The target is a DUF3368 domain-containing protein from Cyanophyceae.

Here is its sequence: MNKIVINTSPLIVLFKSQLTYFLPQLFTEIIVPSRVWSEIVKAGKIDIASQQLPNSTWAKQVKVSEISSLILPWGIDCGESEVLTFALENNGYRAVIDDAAARKVAKSLNIPFMGTLGILILAKKQGLITSISEPIQALQEAGLWLSNDLIQLLKEQVKE

And here is our starting minibinder: SRREELRELLREAAARLRRLRERYERGELSADEYDEYSDVVFEFLDAAAIIYGDGDLDDDDWAEFDRYRAELKREARAALRR

This is the structural model for those sequences.
């Protein structure tokens, strides 16, 4: 599976941690719904993601015209609703979402998904990084909260 | 063999999910923590399986992998619905 549609918070932390460089190496299509795009660029010139997204040739901005009636009743964020609608209506795409409420919607509707950590795991397994320790630290400094239990689970799985 | 490696990935995931479930049932993890950590186990399982090409494994091997993975997902989700 090598096509994704990505939400605001995963994309922001990947920009802030300087880990977006492996996205086009991992994925053949990287869809950014227009709502997500707007949320990122509205942050302005202070934010690294706002500065870099418009120049990122690997990012495809796509307008999601209507939120699916299967997703609307859950009451999740607008950006997440567009991400999940796109993934629900377009086979072969995996939603990139970190928020627990959005993940519950994806599970309930059998929408394929992964989180920011899933991208890191994939990069490690494909040999794009040699250790997960520095990237984990960079993601934490960029604002991704990670429990010690979760970090140990990751290290155990990659045998580090 | 690649078939044995894929089965070992599934056994490792099953063992990790079992340990997470036991911690959750003992009250050592919240429902949200158990759900999140289980997601990471599945994300690792899927990422690790990607490195096997179609030439290394046949359709029956992938059907077995998909069937077992689906069973693990159902079991993890069932624990939460309690």
């Amino acid at each position: 599976m090598n096509k994704i549609v990505i939400n605001t918070s995963p994309l922001i932390v990947l920009f802030k941690s300087q880990l977006t460089y492996f996205l086009p190496q991992l994925f053949t299509e990287i869809i950014v719904p227009s709502r997500v795009w707007s949320e990122i660029v509205k942050a302005g010139k202070i934010d690294i993601a706002s500065q870099q997204l418009p120049n990122s040739t690997w990012a495809k901005q796509v307008k999601v015209s209507e939120i699916s009636s299967l997703i609307l009743p859950w009451g999740i964020d607008c950006g997440e609703s567009e991400v999940l609608t796109f993934a629900l209506e377009n086979n072969g795409y995996r939603a990139v979402i970190d928020d627990a409420a959005a993940r519950k919607v994806a599970k309930s509707l059998n929408i394929p998904f992964m989180g920011t950590l899933g991208i890191l795991i994939l990069a490690k397994k494909q040999g794009l990084i040699t250790s997960i320790s520095e990237p984990i630290q960079a993601l934490q400094e960029a604002g991704l909260w990670l429990s010690n239990d979760l970090i140990q689970l990751l290290k155990e799985q990659v045998k580090e | 063999s690649r078939r044995e490696e894929l089965r070992e990935l599934l056994r490792e995931a099953a063992a990790r999910l079992r340990r997470l479930r036991e911690r959750y049932e003992r009250g050592e993890l919240s429902a949200d923590e158990y759900d999140e950590y289980s997601d990471v186990v599945f994300e690792f399982l899927d990422a690790a399986a990607i490195i096997y090409g179609d030439g290394d494994l046949d359709d029956d091997d992938w059907a077995e992998f998909d069937r077992y993975r689906a069973e693990l997902k159902r079991e993890a989700r069932a624990a939460l619905r309690r």

Every structure and binding outcome I describe is a computer prediction, with nothing measured.

## Round 1

So here's the deal with the Y37G and V41N variant: it is predicted to bind far worse than the start, our first baseline. On the binder's second helix, Tyr37 hydrogen-bonds to target Ser147 and rests against target Asp149 and Leu150, while Val41 meets target Leu153. Glycine and asparagine only graze the target. Losing that nonpolar cover probably hurts, though we can't divide the blame. We keep the starting design.

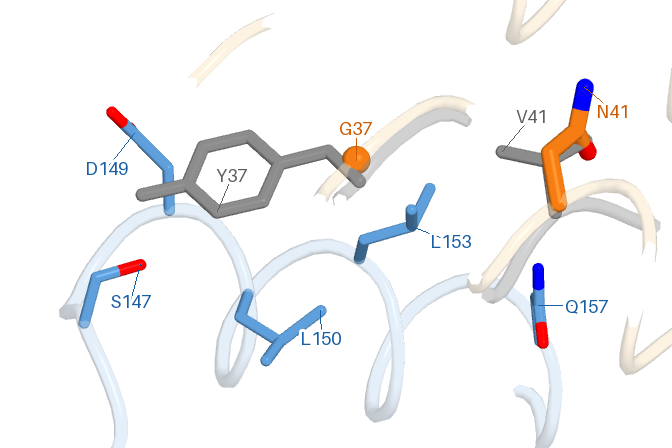
Y37G and V41N near target Ser147, Leu150 and Leu153, with old side chains gray, new ones orange and target residues blue. Throughout, dashed lines are the polar contacts of just the one model drawn; the text goes by what most predictions agree on, which may be fewer bonds.

## Round 2

My guess, going by the prediction, is that F44G strengthens binding. The binder's Phe44, on the second helix, leans on target Ile121, Gln157 and Val158, whereas glycine hardly reaches the surface. Elsewhere, the backbone of binder Val40 gains a hydrogen bond to target Gln157, and binder Ala48 meets target Lys125. The ring may be keeping the helix from settling, despite its own contacts. F44G joins the baseline.

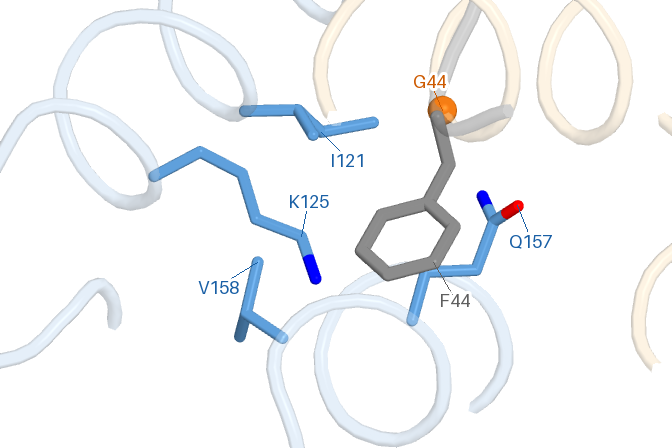
F44G beside target Ile121, Lys125, Gln157 and Val158.

## Round 3

Once Y37Q and E43D are made, the binder is expected to grip about as tightly as the baseline does. Binder Gln37 lies against target Leu150 and Leu153 but lacks the hydrogen bond to Ser147. The shorter binder Asp43, also on the second helix, gives up a salt bridge to target Arg103 while still bonding to the target backbone at Gly115 and Gly118. New contacts elsewhere may offset those losses. Neither edit is kept.

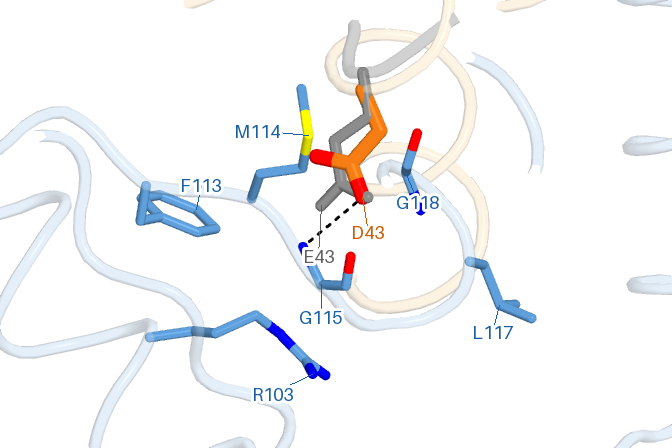
E43D among target Arg103, Met114, Gly115 and Gly118.

## Round 4

Modeling suggests that, with D35A and E43R, the binder loses a great deal of affinity. In the baseline, binder Asp35 and Glu43 pair with target Lys107 and Arg103, respectively. The variant can't be placed reliably, so its contacts are unknown. Presumably, removing these acids and pointing an arginine at a positive patch replaces attraction with repulsion. The baseline stands.

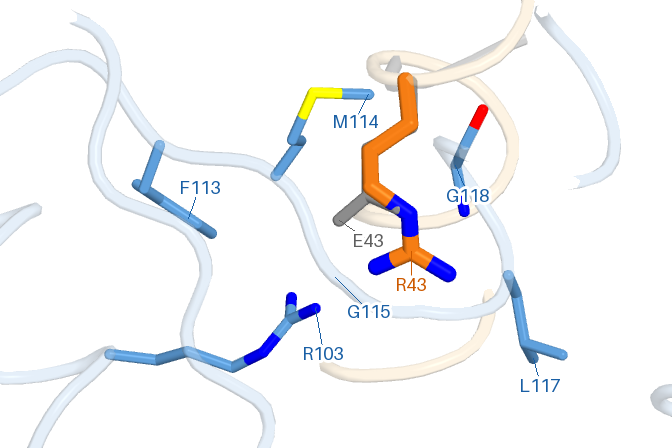
E43R, overlaid on the earlier design's pose, near target Arg103, Met114 and Gly115.

## Round 5

If the binder takes on R23K and E43D, its complex is predicted to form more readily. On the first helix, binder Lys23 preserves arginine's salt bridge to target Asp149. Binder Asp43 again lets go of target Arg103, staying against Met114 and Gly118 and bonded to the Gly115 backbone. Binder Arg16 now reaches target Leu153, and binder Ile51 meets target Leu122 and Gln126.

The gain may come from a closer overall fit. E43D brings no net change alongside Y37Q, and neither of this round's edits is tried alone, so neither gets sole credit. Both enter the baseline.

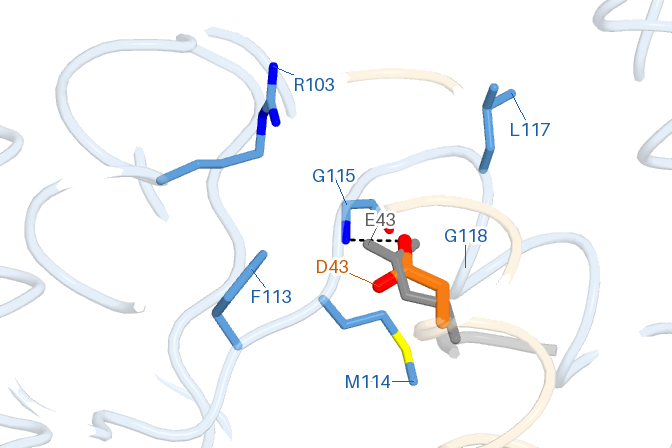
E43D with target Arg103, Met114, Gly115 and Gly118 around it.

## Round 6

Our model estimates that D39L diminishes binding. The binder's Asp39, on the second helix, nestles against target Arg103 and Phe113 and forms salt bridges with Arg103 and Lys107. Leucine keeps the packing but has no charge to offer. Because this edit comes alone, it is good evidence that the negative charge matters here. We keep the aspartate.

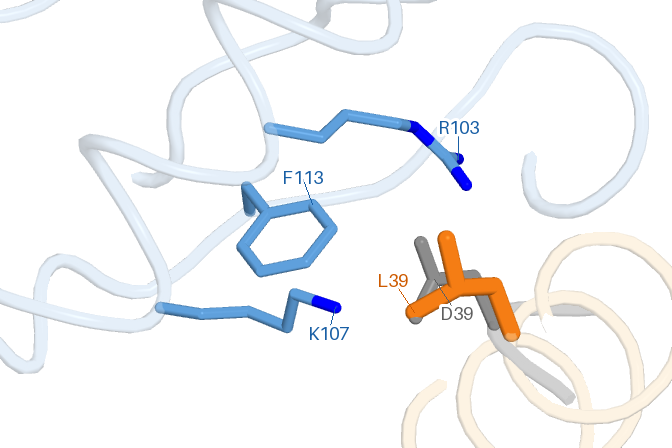
D39L next to target Arg103, Lys107 and Phe113.

## Round 7

Here's the deal with R16Q and G44F: the computed binding is far worse. On the first helix, binder Arg16 lies along target Leu153, Glu156 and Gln157, engaging both the charge and the backbone of Glu156. Glutamine still touches that leucine and hydrogen-bonds to the glutamate, but the salt bridge goes. Meanwhile, binder Phe44 returns against target Ile121, Lys125 and Gln157, reversing round 2. Both edits plausibly cost something, and both are dropped.

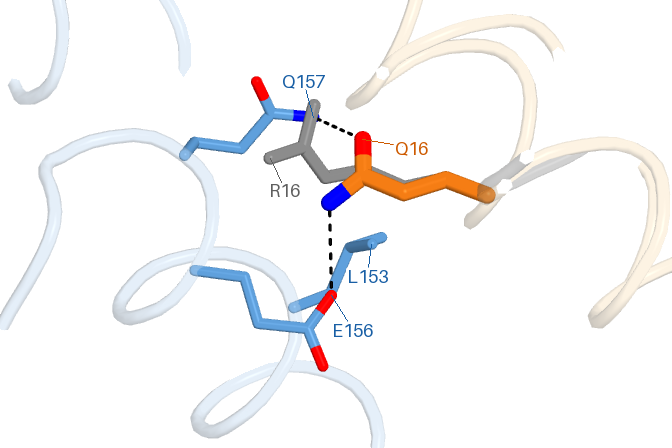
R16Q alongside target Leu153, Glu156 and Gln157.

## Round 8

My reading of the prediction is that E12N with R19Q weakens binding. On the binder's first helix, Glu12 pairs with target Lys159 and Arg19 with target Glu156. Their neutral replacements find no lasting partner. Binder Arg16 also loses part of its hold, and binder Lys23 parts from target Asp149, so these charge pairs may steady the whole helix. The baseline is unchanged.

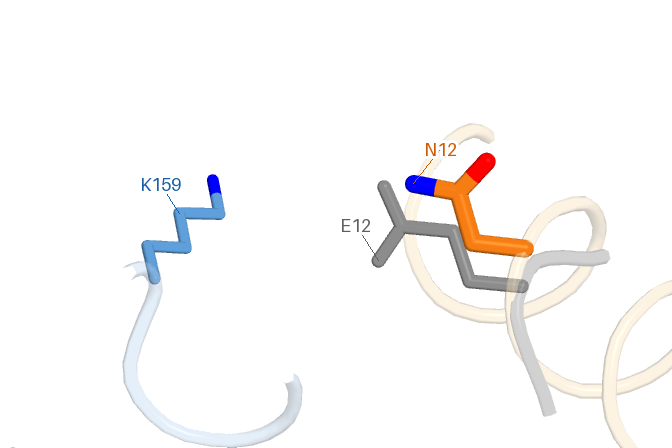
E12N opposite target Lys159.

## Round 9

Once R19A and Y37E are in place, the modeled grip is looser than the baseline's. Binder Ala19 can't bridge to target Glu156. Binder Glu37 trades tyrosine's contacts with target Ser147 and Leu150 for a negative charge near target Asp149, which likely repels it. Binder Arg16 and Lys23 lose their salt bridges too. Either edit could be responsible, and we carry neither forward.

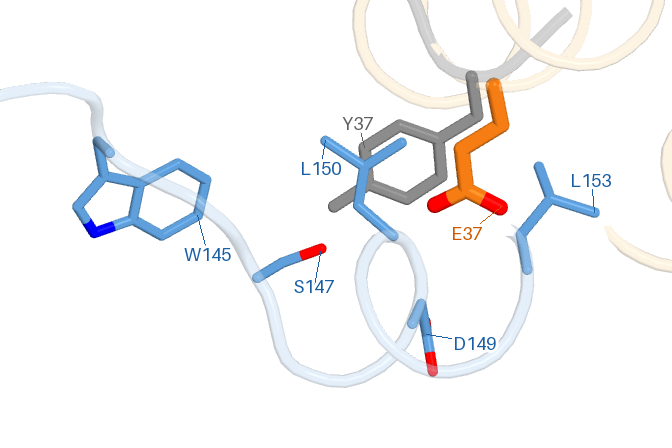
Y37E near target Ser147, Asp149 and Leu150.

## Round 10

Modeling suggests that, upon K23Y and V40E, affinity falls sharply. No trustworthy placement emerges, so we reason from the baseline. There, binder Val40 sits on the second helix among target Leu117, Leu150 and Leu153, a greasy site where burying a charge should be costly. Tyrosine also can't reproduce the salt bridge from binder Lys23 to target Asp149. We leave both edits behind.

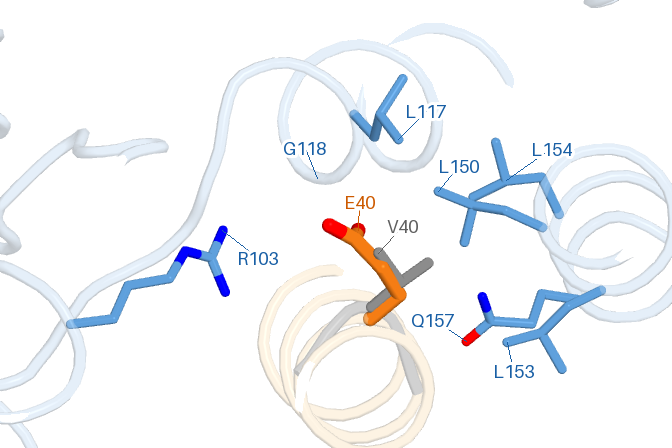
V40E with target Leu117, Leu150, Leu153 and Gln157.

## Round 11

If the binder undergoes D43I and D54W, the complex is expected to form far less readily. Binder Ile43 still touches target Met114 and Gly118, but its side chain can't accept a hydrogen bond from the Gly115 backbone. Binder Asp39 also loses its packing against target Arg103. Binder position 54, in a loop, makes no stable contact before or after. That makes D43I my main suspect, though it isn't isolated. The baseline holds.

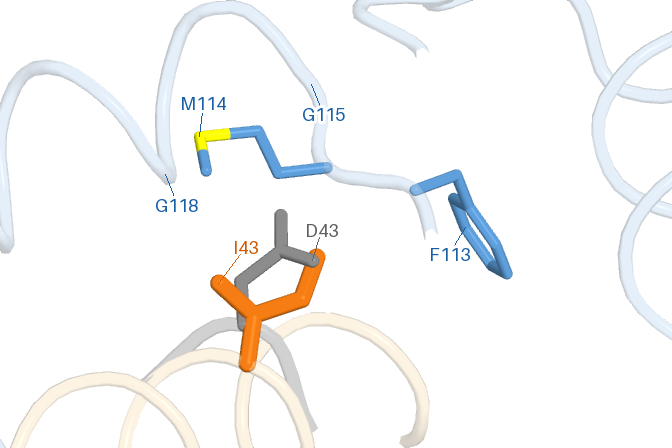
D43I beside target Met114, Gly115 and Gly118.

## Round 12

Our model estimates that R16F with D39R greatly diminishes binding. The variant's position is too uncertain for us to read contacts. Still, phenylalanine can't replace the polar bonds from binder Arg16 to target Glu156. And an arginine at binder position 39 would probably be repelled by target Arg103 and Lys107, the aspartate's partners. Neither edit stays.

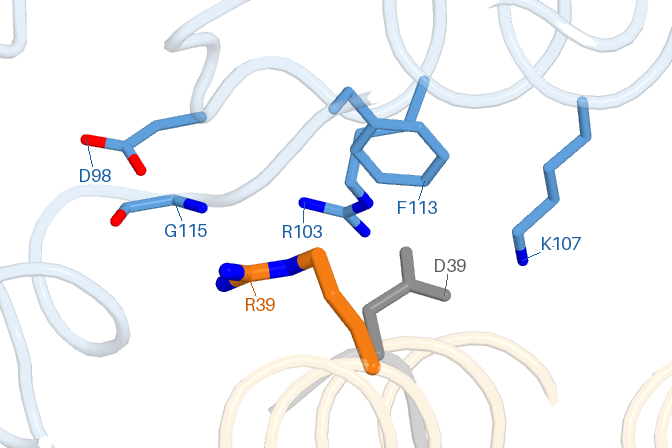
D39R near target Arg103, Lys107 and Phe113.

## Round 13

So here's the deal with G44F and I50L: predicted binding is much worse. Binder Phe44 again presses on target Ile121, Lys125 and Gln157, which glycine only skims, and binder Val40 loses its backbone hydrogen bond to target Gln157. Farther along the helix, binder Leu50 just brushes target Leu122, where isoleucine sits snugly. This fits the idea that the ring gets in the way, although I50L may contribute. We stay with the baseline.

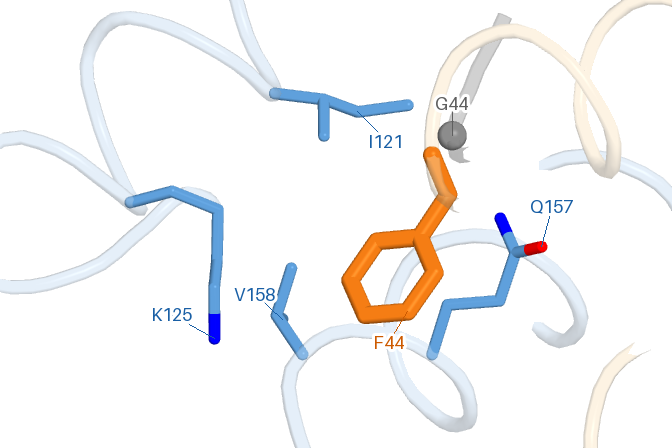
G44F among target Ile121, Lys125, Gln157 and Val158.

## Round 14

My guess from the modeling is that D35E leaves binding about unchanged. On the second helix, binder Asp35 forms salt bridges with target Arg103 and Lys107, while the longer glutamate pairs only with Lys107. Either acid seems adequate, perhaps because binder Asp39 still attends to target Arg103. The baseline keeps its aspartate.

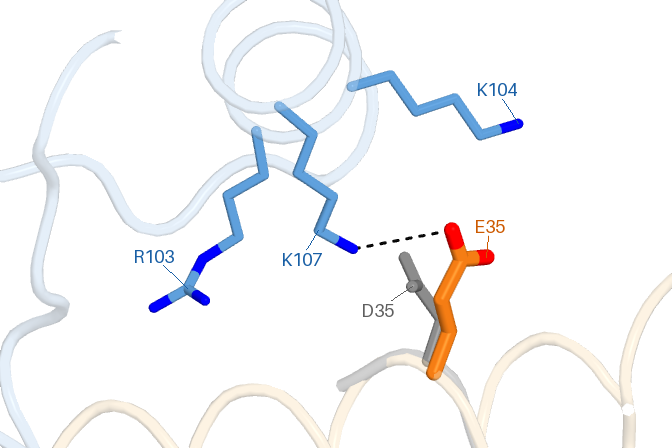
D35E facing target Arg103, Lys104 and Lys107.

## Round 15

Once L9E and I51T are made, the binder is predicted to grip more tightly than the baseline does. On the first helix, binder Leu9 scarcely reaches target Lys125, but glutamate forms a salt bridge with it. On the second, the smaller binder Thr51 stays against that lysine and gives up target Leu122 and Gln126. Binder Ala47 gains contact with target Ile121, and binder Lys73 bonds to the backbone of target Lys107.

The new charge pair is an appealing explanation, but these edits arrive together and share the credit. Both join the baseline.

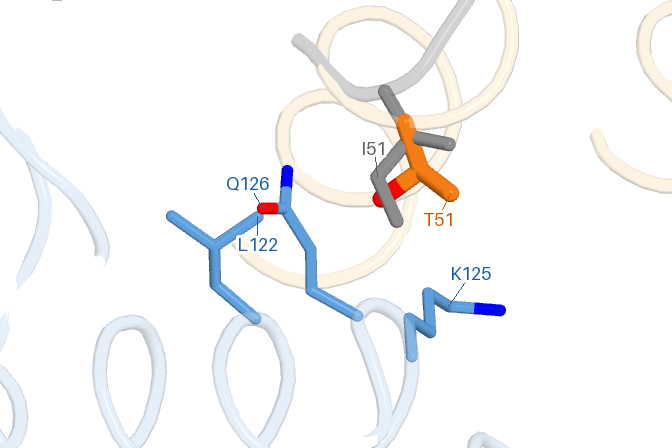
I51T next to target Leu122, Lys125 and Gln126.

## Round 16

Modeling suggests that, with K73R, the binder roughly retains its affinity. On the third helix, binder Lys73 hydrogen-bonds to target Asn110 and the backbone of target Lys107. Arginine still touches Lys107, but loses those bonds and brings like charges close together. That sounds unfavorable, so the contacts don't explain the tie. The edit isn't adopted.

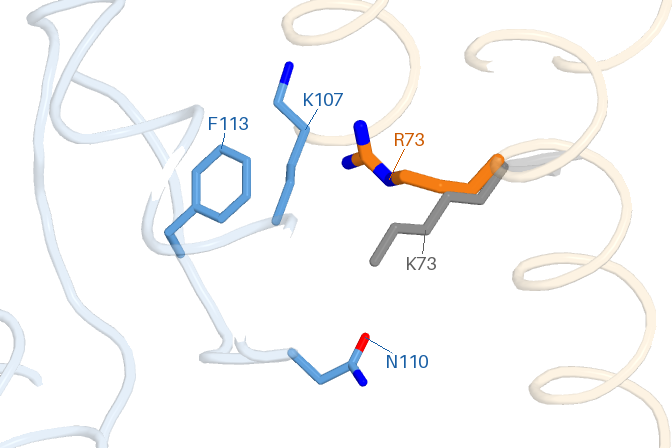
K73R beside target Lys107, Asn110 and Phe113.

## Round 17

If the binder undergoes R77W, its complex is expected to form about as readily. Binder Arg77, on the third helix, has no persistent contact in the baseline, while tryptophan lies against target Lys107 and Ser108. Apparently, added contact on this polar surface buys little. We keep the arginine.

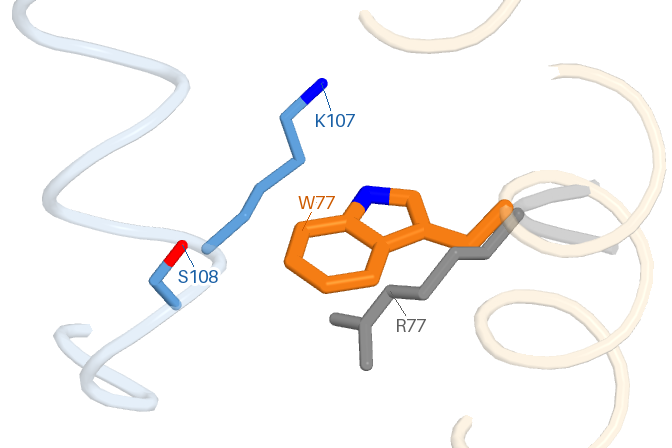
R77W alongside target Lys107 and Ser108.

## What this target wants

The best design overall comes from round 15 and carries L9E, R23K, E43D, F44G and I51T. It is predicted to bind far better than the start, with a confidently modeled interface.

Here is its sequence: SRREELREELREAAARLRRLREKYERGELSADEYDEYSDVVFDGLDAAAITYGDGDLDDDDWAEFDRYRAELKREARAALRR

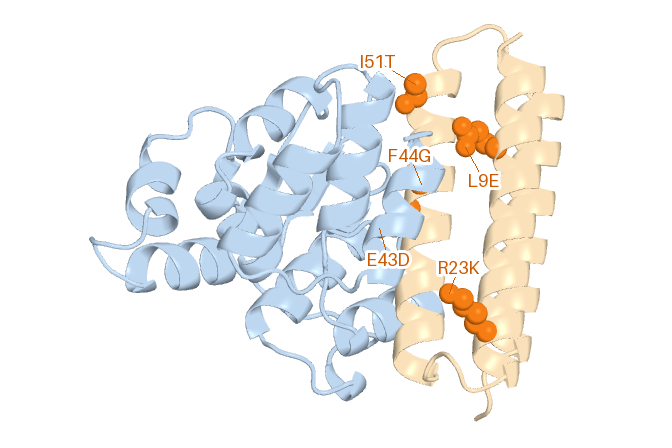
The whole final complex, with the target pale blue, the binder pale orange and side chains that differ from the start as orange spheres.

The predictions favor a binder whose second helix carries the center of the interface. They favor acids at binder positions 35 and 39, facing target Arg103 and Lys107, with the clearest evidence at 39. Binder position 43 suits an acid that can bond to the target backbone at Gly115. Valines at binder positions 40 and 41 cover the target's leucine patch, with binder Tyr37 alongside, and glycine is preferred to phenylalanine at binder position 44.

Along the first helix, they favor complementary charges: binder Glu9 and Glu12 for target Lys125 and Lys159, binder Arg16 and Arg19 for target Glu156, and binder Lys23 for target Asp149. The third-helix edits make little predicted difference.

Much of this rests on paired edits, so treat it as inference. With that caution, the predictions argue against stripping away those charge pairs, aiming arginines at the target's positive patch, putting acids against its leucines or Asp149, and placing a bulky ring at binder position 44, however well it seems to pack.